User: What surface does this 64-residue minibinder cover on its target, a Mor transcription activator family protein from Vibrio?

Target: MKTSNITQTSILDNLDTTIMPKQVQELIELLGVNEAYEFICQFGGQVKYIAKSPQRTSLKTVIKPENLAVLCAHFGGITLEVPKREHFDRQIRNLQIKQASVDGASRSELALKYNLSIRQIGNIKNK

Starting binder: MNFAKMSLEELRIVFRPLFAELEELLRRGDYKEQRKTMLRFYRAAKRAGRLKEFKKVAAEFYAE

The two are predicted to dock like this:
Amino acid sequence: MKTSNITQTSILDNLDTTIMPKQVQELIELLGVNEAYEFICQFGGQVKYIAKSPQRTSLKTVIKPENLAVLCAHFGGITLEVPKREHFDRQIRNLQIKQASVDGASRSELALKYNLSIRQIGNIKNK
Amino acid sequence: MNFAKMSLEELRIVFRPLFAELEELLRRGDYKEQRKTMLRFYRAAKRAGRLKEFKKVAAEFYAE
């Protein structure tokens, strides 16, 4: 069953953001978790100049006008090293594995689907 | 002061000078003070339940 996108908003609301780097936490505070994730998915690991005003940036295709205004108000005129997406992806993966296990997926099925060892699947389930 | 009880127009009167000040700080290159001031007001608006209005005024300011 391929249902990973159905619960994305719900999964993002369930992340433990307090263990993420402060840069990531700041982006989540300014953009909300959904738009922070989209921004980091698109630009993570890159160096990105943040325009001084929202009208001068292509970020409007990723970020709602209200959040873009505050991002520019906060970071405008500087070059931002955008955090990598692994801080989200690892937690999302682990939550998906836990849910699929509750729904009856075997450790072997999960190991294959997520390219992890059976031992790693067991460790995730027991956390 | 008490953002929770202000009308949208009162919030415009308070927040528009803030965004003008942030723009001036940015023009001077005072990024440390600009970010500190931005976060202080952002968080105050959030605590008061007025973050939506804060962001609305920001968007209006920069659209001009």
């Amino acid at each position: 069953m391929k249902t990973s996108n159905i619960t994305q908003t719900s999964i993002l609301d369930n992340l433990d953001t307090t263990i993420m780097p402060k840069q990531v936490q700041e982006l989540i505070e300014l953009l909300g978790v959904n738009e922070a994730y989209e921004f980091i998915c698109q630009f993570g690991g890159q160096v990105k100049y943040i325009a001084k005003s929202p009208q001068r940036t292509s970020l409007k295709t990723v970020i709602k006008p209200e959040n873009l205004a505050v991002l520019c108000a906060h970071f405008g005129g500087i070059t931002l090293e955008v955090p990598k997406r692994e801080h989200f992806d690892r937690q999302i993966r682990n939550l998906q594995i836990k849910q699929a296990s509750v729904d009856g997926a075997s450790r072997s099925e999960l190991a294959l689907k997520y390219n992890l060892s059976i031992r790693q699947i067991g460790n995730i389930k027991n956390k | 002061m008490n953002f929770a009880k202000m009308s949208l127009e009162e919030l415009r009167i308070v927040f528009r000078p803030l965004f003008a000040e942030l723009e001036e700080l940015l023009r001077r290159g005072d990024y440390k003070e600009q970010r500190k001031t931005m976060l202080r007001f952002y968080r105050a608006a959030k605590r008061a339940g007025r973050l939506k209005e804060f962001k609305k005024v920001a968007a209006e300011f920069y659209a001009e």

Reply: Mainly the target helix from Glu66 to Phe75, with its exposed Val70, Ala73 and His74. The patch extends to Glu29 and Leu30 on another helix, the loop from Lys52 to Gln55, and Gly76 through Ile78. Every structure and binding outcome here is computed, with no measured affinity behind it. Each candidate is compared with the template, the best design so far.

User: Binder Arg35 rests against target His74 and Phe75, and binder Leu39 against that same histidine. What does Arg35Leu + Leu39Ile do?

Reply: It comes out behind in the prediction. The model cannot place it reliably, so its contacts are unknown. Leucine may lack the reach or polar tip of arginine, but either substitution could be responsible.

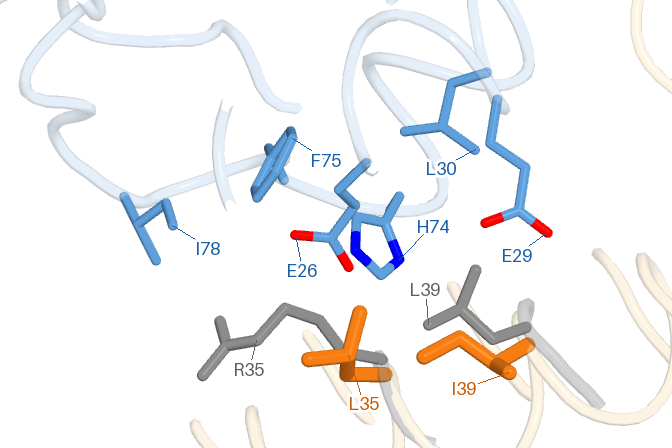
Arg35Leu + Leu39Ile overlaid on the template's pose near target His74 and Phe75, with old side chains gray, new ones orange and target residues blue. The close-ups each come from a single predicted structure, whose polar contacts are dashed; only those that persist from model to model count as bonds in the text.

User: And Arg35Glu + Leu39Ile, at those same positions?

Reply: This candidate is also less likely to bind, by the model, and has no dependable placement. Glutamate might be repelled by nearby target Glu26, though both candidates share Ile39, which could equally be the problem.

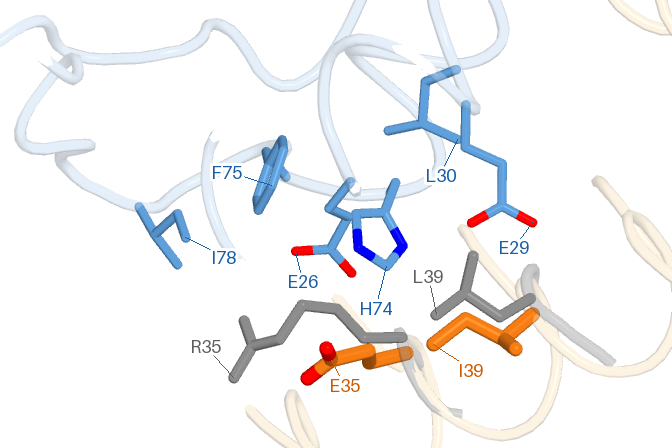
Arg35Glu + Leu39Ile on the template's pose, near target Glu26, His74 and Phe75.

User: What about Leu39Met + Phe54Gln? The old side chains touch target His74 and Val70, respectively.

Reply: The prediction puts it behind, with its position uncertain. Polar glutamine may cover the valine poorly, but the pairing hides each substitution's own effect.

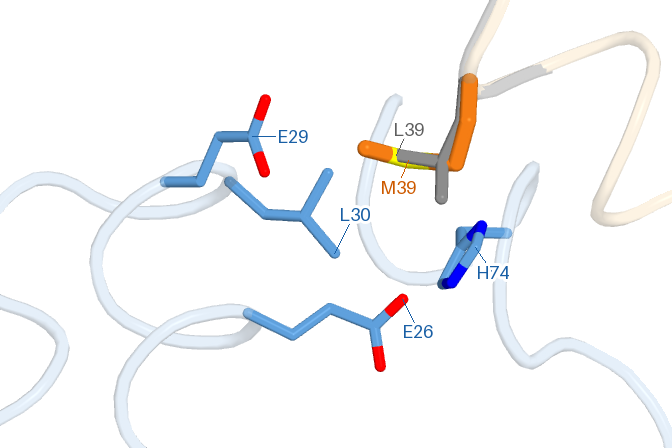
Leu39Met on the template's pose, near target Leu30 and His74.

User: In Tyr31His + Lys56Arg, the tyrosine lies against target Ile78 and the lysine has no stable contact. How does it fare?

Reply: It comes out far ahead in the prediction and becomes the template. Binder His31 touches target Gly77 and Ile78, while Arg56 still makes no lasting contact. Binder Gln34 adds a hydrogen bond to the target's Gly76 backbone, and binder Phe54 leaves target Val70. A smaller ring may sit better against this strand, although neither substitution is tested alone.

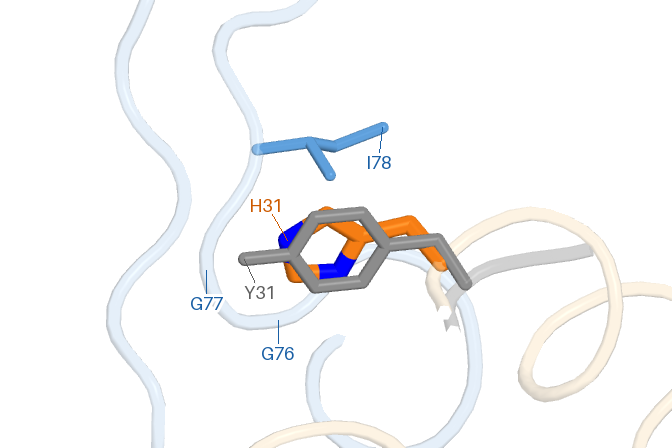
Tyr31His beside target Gly76, Gly77 and Ile78.

User: Binder Arg43 forms a salt bridge with target Glu29. What happens with Arg43Ser?

Reply: By the model, binding becomes much less likely. Serine has no stable contact, and binder Lys46 takes over the salt bridge. Elsewhere, binder His31 loses target Ile78 and binder Gln34 loses its bond to target Gly76. A side chain large enough to reach the glutamate may help keep the whole binder seated.

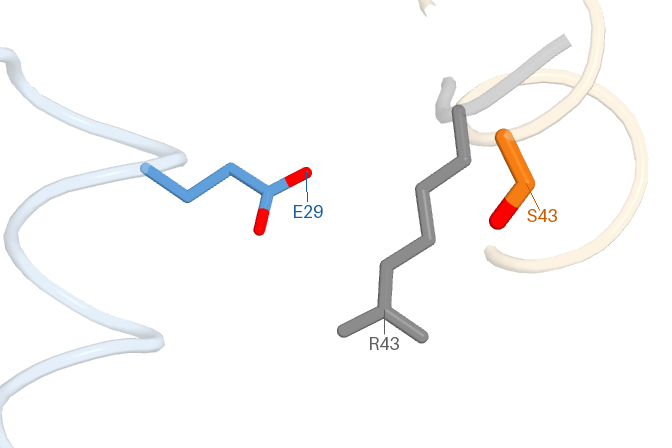
Arg43Ser near target Glu29.

User: And Lys55Tyr? That lysine lies along target Glu66 and Val70 and hydrogen bonds to Asn67.

Reply: It falls far behind in the prediction, and no reliable complex emerges. A rigid, uncharged ring probably cannot imitate a flexible chain that covers the valine and brings a positive tip to polar neighbors.

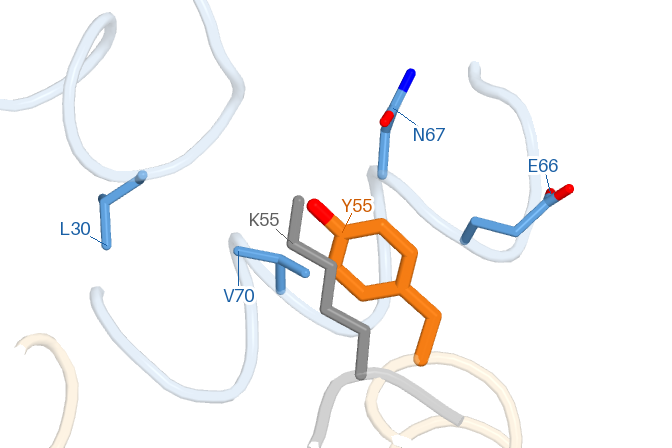
Lys55Tyr near target Glu66, Asn67 and Val70.

User: Consider Gln34Leu + Lys55Arg + Ala59Phe. Besides the lysine's contacts, the glutamine bonds to the target backbone at Ala73 and Gly76, and the alanine touches target Glu66.

Reply: The model makes this candidate less likely to bind. Binder Leu34 meets target His74, and binder Phe59 meets target Pro65. Binder Arg55 keeps target Asn67 and Val70 and bonds to the Leu30 backbone. Leucine's side chain cannot make glutamine's hydrogen bonds, a plausible cost that is not isolated here.

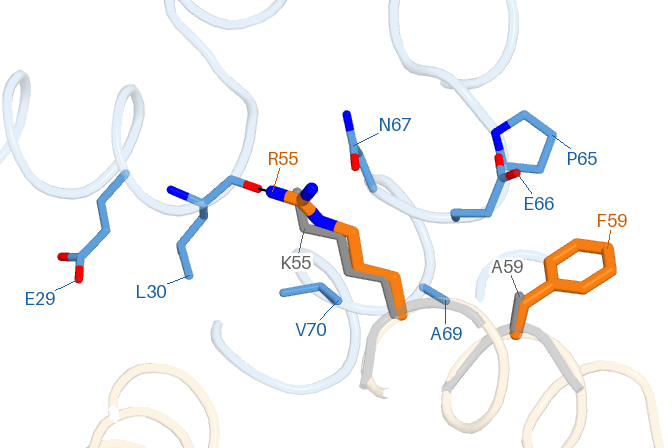
Lys55Arg + Ala59Phe near target Leu30, Pro65, Asn67 and Val70.

User: Binder Leu22 only grazes target Ala73. What comes of Leu22Arg?

Reply: It ends up far behind in the prediction, without a trustworthy placement. Even with so little contact, a long charged side chain may crowd the interface or disturb the packing of the binder's own helices.

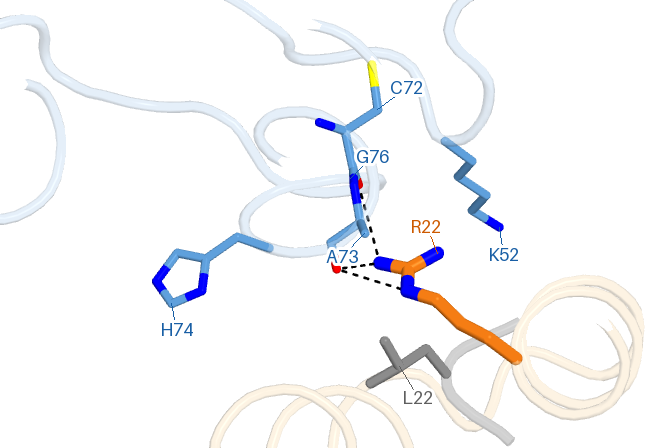
Leu22Arg near target Lys52, Ala73 and His74.

User: How about Arg35Glu + Met38Gln + Tyr42Phe? The arginine sits by target His74 and Phe75, and the methionine covers target Val70, Ala73 and His74. The tyrosine touches target Glu29, Leu30 and Val70 and bonds to the Glu29 backbone.

Reply: It is much less likely to bind, by the model, which finds no convincing arrangement. Phenylalanine lacks the hydrogen-bonding hydroxyl, and glutamate reverses a charge near an acidic patch. Any of the substitutions could contribute.

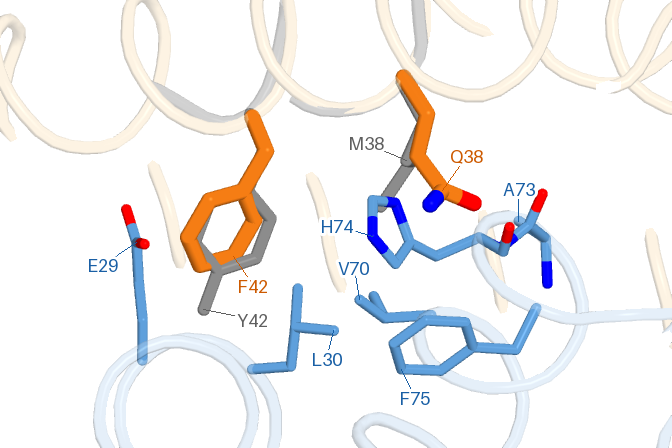
Met38Gln + Tyr42Phe on the template's pose, near target Glu29, Val70 and His74.

User: What of Met38Thr + Ala58Trp + Ala59Phe? Alongside the methionine's contacts, binder Ala58 brushes target Ala69 and Val70, and binder Ala59 touches target Glu66.

Reply: This one comes out behind in the prediction. Binder Thr38 bonds to the target's Ala73 backbone and binder Trp58 to its Ala69 backbone, while binder Phe59 spreads over target Pro65, Glu66 and Ala69. However, binder Phe19 loses target Ala73, and binder Tyr62 loses target Ala69. The bulky rings may displace useful packing.

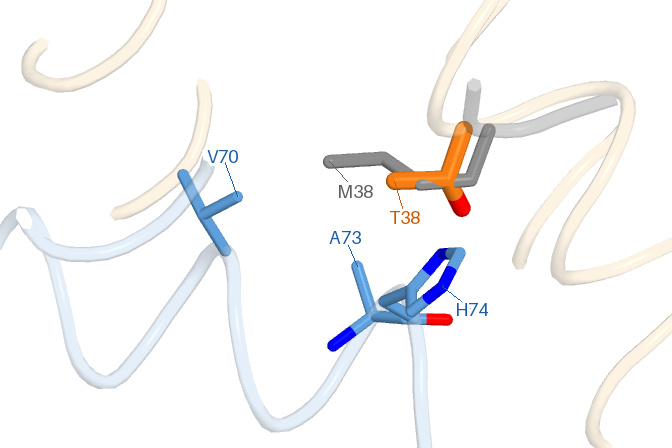
Met38Thr near target Val70, Ala73 and His74.

User: And Gln34Glu + Arg43Leu + Tyr62Val? The old residues hold, in order, the target backbone at Ala73 and Gly76, target Glu29, and target Pro54, Ala69 and Ala73.

Reply: The prediction leaves it far behind, with no settled position. Glutamate cannot donate hydrogen bonds to backbone carbonyls, and leucine and valine have less reach than the residues they replace. Which matters most is unresolved.

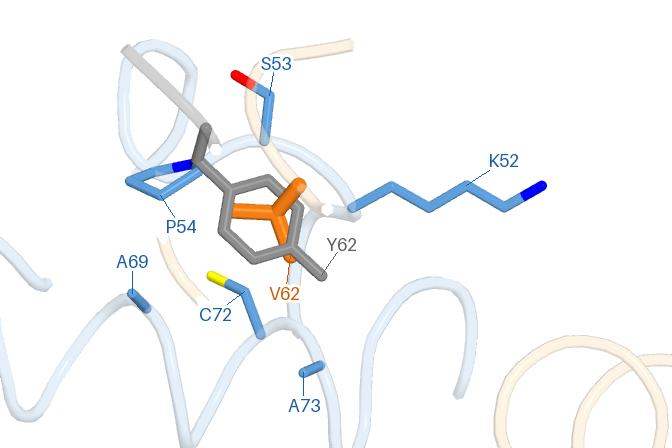
Tyr62Val near target Pro54, Ala69 and Ala73.

User: Take Leu22Ile + Met38Ser + Leu39Met. Binder Leu22 skims target Ala73, binder Met38 covers target Val70, Ala73 and His74, and binder Leu39 touches that histidine.

Reply: It is more likely to bind, by the model, and is the new template. Binder Ile22 settles against target Ala73, binder Ser38 hydrogen bonds to target His74, and binder Met39 spans target Glu26, Leu30 and His74. Binder Gln34 and Arg35 also gain hydrogen bonds with that histidine residue. Serine may make room while methionine fills the adjacent space, but the gain belongs to the set.

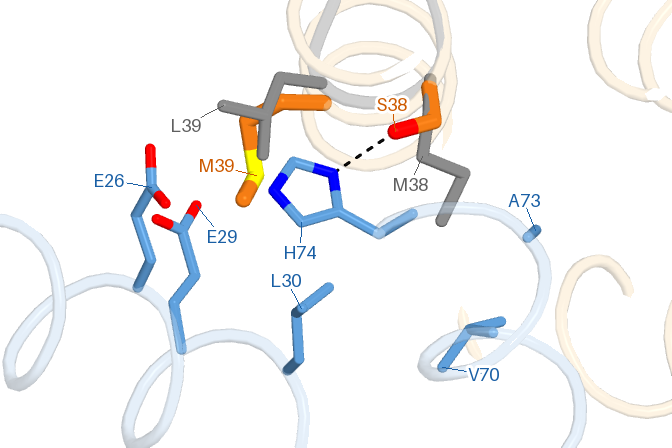
Leu39Met + Met38Ser near target Glu26, Leu30 and His74.

User: Binder Gln34 now bonds to the target backbone at Ala73, His74 and Gly76. Binder Arg35 pairs with target Glu26 and touches His74, Phe75 and Ile78. What does Gln34Lys + Arg35Asn give?

Reply: A candidate far behind in the prediction, which the model cannot position with confidence. Lysine may miss the amide's bonding geometry, and asparagine is short and cannot form the salt bridge.

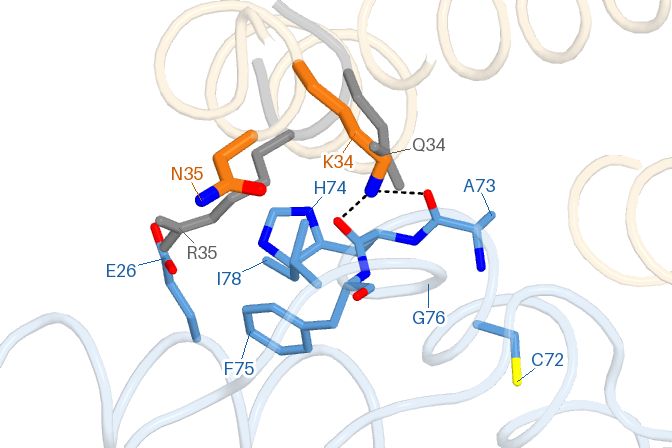
Gln34Lys + Arg35Asn near target Glu26, Ala73, His74 and Gly76.

User: Binder Leu26 leans on target Lys52 and Gly76. How does Leu26Thr do?

Reply: It comes out ahead in the prediction and is carried forward as the template. Threonine keeps target Lys52 but leaves Gly76, and binder Ala59 picks up contact with target Glu66. A smaller, more polar residue may suit this edge, though the contacts alone do not explain the gain.

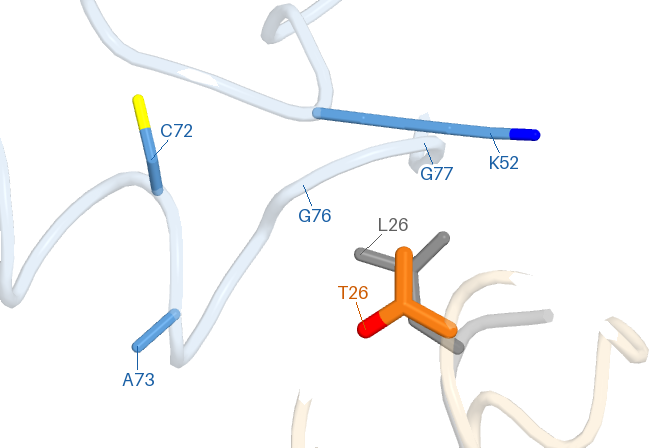
Leu26Thr near target Lys52 and Gly76.

User: What about Lys5Ala + Glu24Asp, where neither old residue has a stable target contact?

Reply: The prediction is about level, so the template stays. The new residues make no lasting contact either, which probably explains the tolerance.

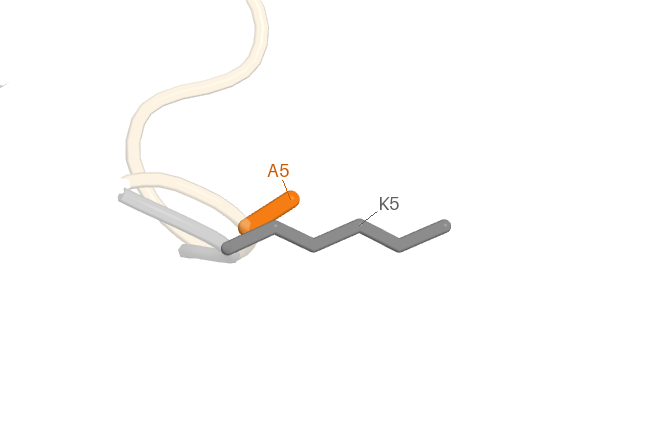
Lys5Ala, with no target residue close enough to draw.

User: And Tyr42Lys + Lys55Val? The tyrosine holds target Glu29, Leu30 and Val70, and the lysine target Glu66, Asn67 and Val70.

Reply: Binding is far less likely, by the model, and the placement is unreliable. Both substitutions remove side chains covering target Val70, and valine cannot replace the bond to target Asn67. Either loss could matter.

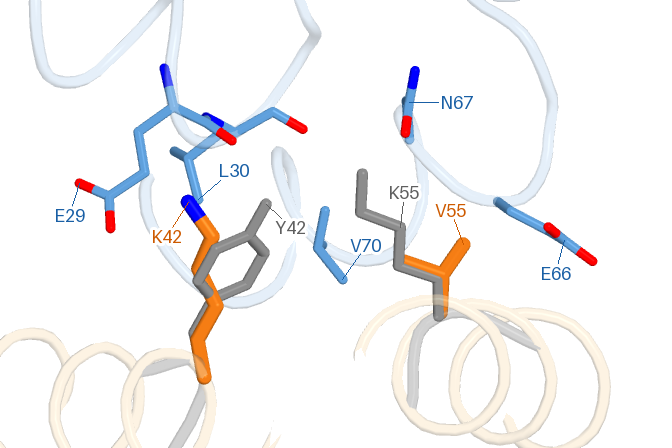
Tyr42Lys + Lys55Val on the template's pose, near target Glu29, Asn67 and Val70.

User: Binder Lys46 makes only glancing contact with target Glu29. What does Lys46Arg do?

Reply: It roughly ties in the prediction and is not kept. Arginine does form a salt bridge with the glutamate, but an exposed ion pair may add little when binder Arg43 already supplies one.

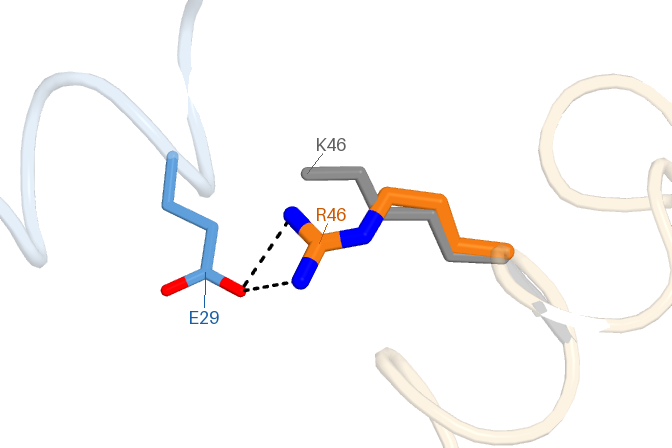
Lys46Arg beside target Glu29.

User: How does Ile22Met + Thr26His + Phe54Gln fare? The old residues touch target Ala73, Lys52 and Val70, respectively.

Reply: It drops far behind in the prediction, with no credible placement. Phe54Gln appears in an earlier candidate that also trails, which casts suspicion on it, but the longer methionine or larger histidine could also cause crowding.

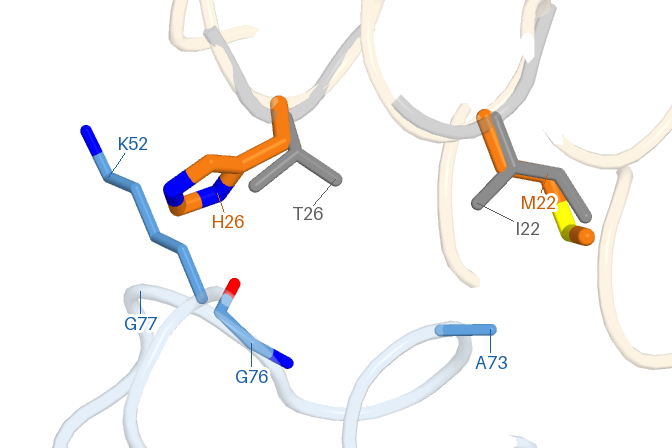
Thr26His + Ile22Met on the template's pose, near target Lys52 and Ala73.

User: And Arg43Tyr, given that the arginine both lies against target Glu29 and pairs with its charge?

Reply: It is about as likely to bind, by the model, and the template stands. Tyrosine still lies against the glutamate, while binder Lys46 supplies the salt bridge and binder Tyr42 hydrogen bonds to it. Binder Ser38 loses its bond to target His74. Set beside the serine result, this suggests that size matters more than charge at position 43.

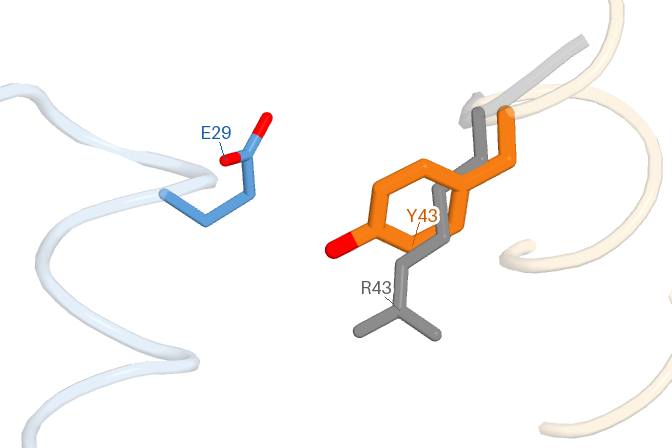
Arg43Tyr beside target Glu29.

User: Which design is best overall?

Reply: The one carrying Leu22Ile + Leu26Thr + Tyr31His + Met38Ser + Leu39Met + Lys56Arg. It comes out far ahead of the start in the prediction, with a confidently modelled interface.

Final binder: MNFAKMSLEELRIVFRPLFAEIEELTRRGDHKEQRKTSMRFYRAAKRAGRLKEFKRVAAEFYAE

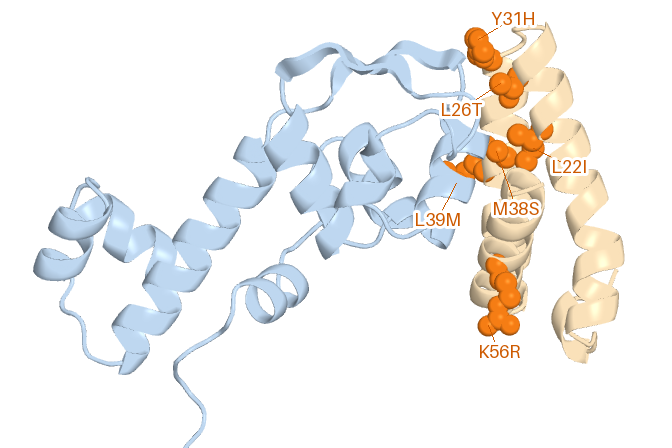
The whole final complex, with the target pale blue, the binder pale orange and side chains that differ from the start as orange spheres.

User: So what does this target want from a binder?

Reply: The predictions favor a close, hydrogen-bonded fit around target Ala73 through Ile78. The binder supplies His31 against the strand, the Gln34 amide for the backbone, Arg35 reaching target Glu26, and small polar Ser38 beside flexible Met39 at target His74. Most of that evidence comes from combined substitutions.

Around this center, they favor binder Tyr42 and Phe54 over target Val70, a long positive side chain at 55 reaching target Asn67, and a large residue at 43 against target Glu29. Binder Tyr62 covers target Pro54 and Ala69, with a nonpolar residue at binder position 22 and threonine at 26 completing the edge.

They disfavor arginine at binder position 22, serine at 43 and tyrosine at 55, each costly alone. Combinations that replace binder Gln34, Arg35, Tyr42 or Phe54, or add large rings at 58 and 59, also trail, and an extra salt bridge to target Glu29 brings no clear predicted gain.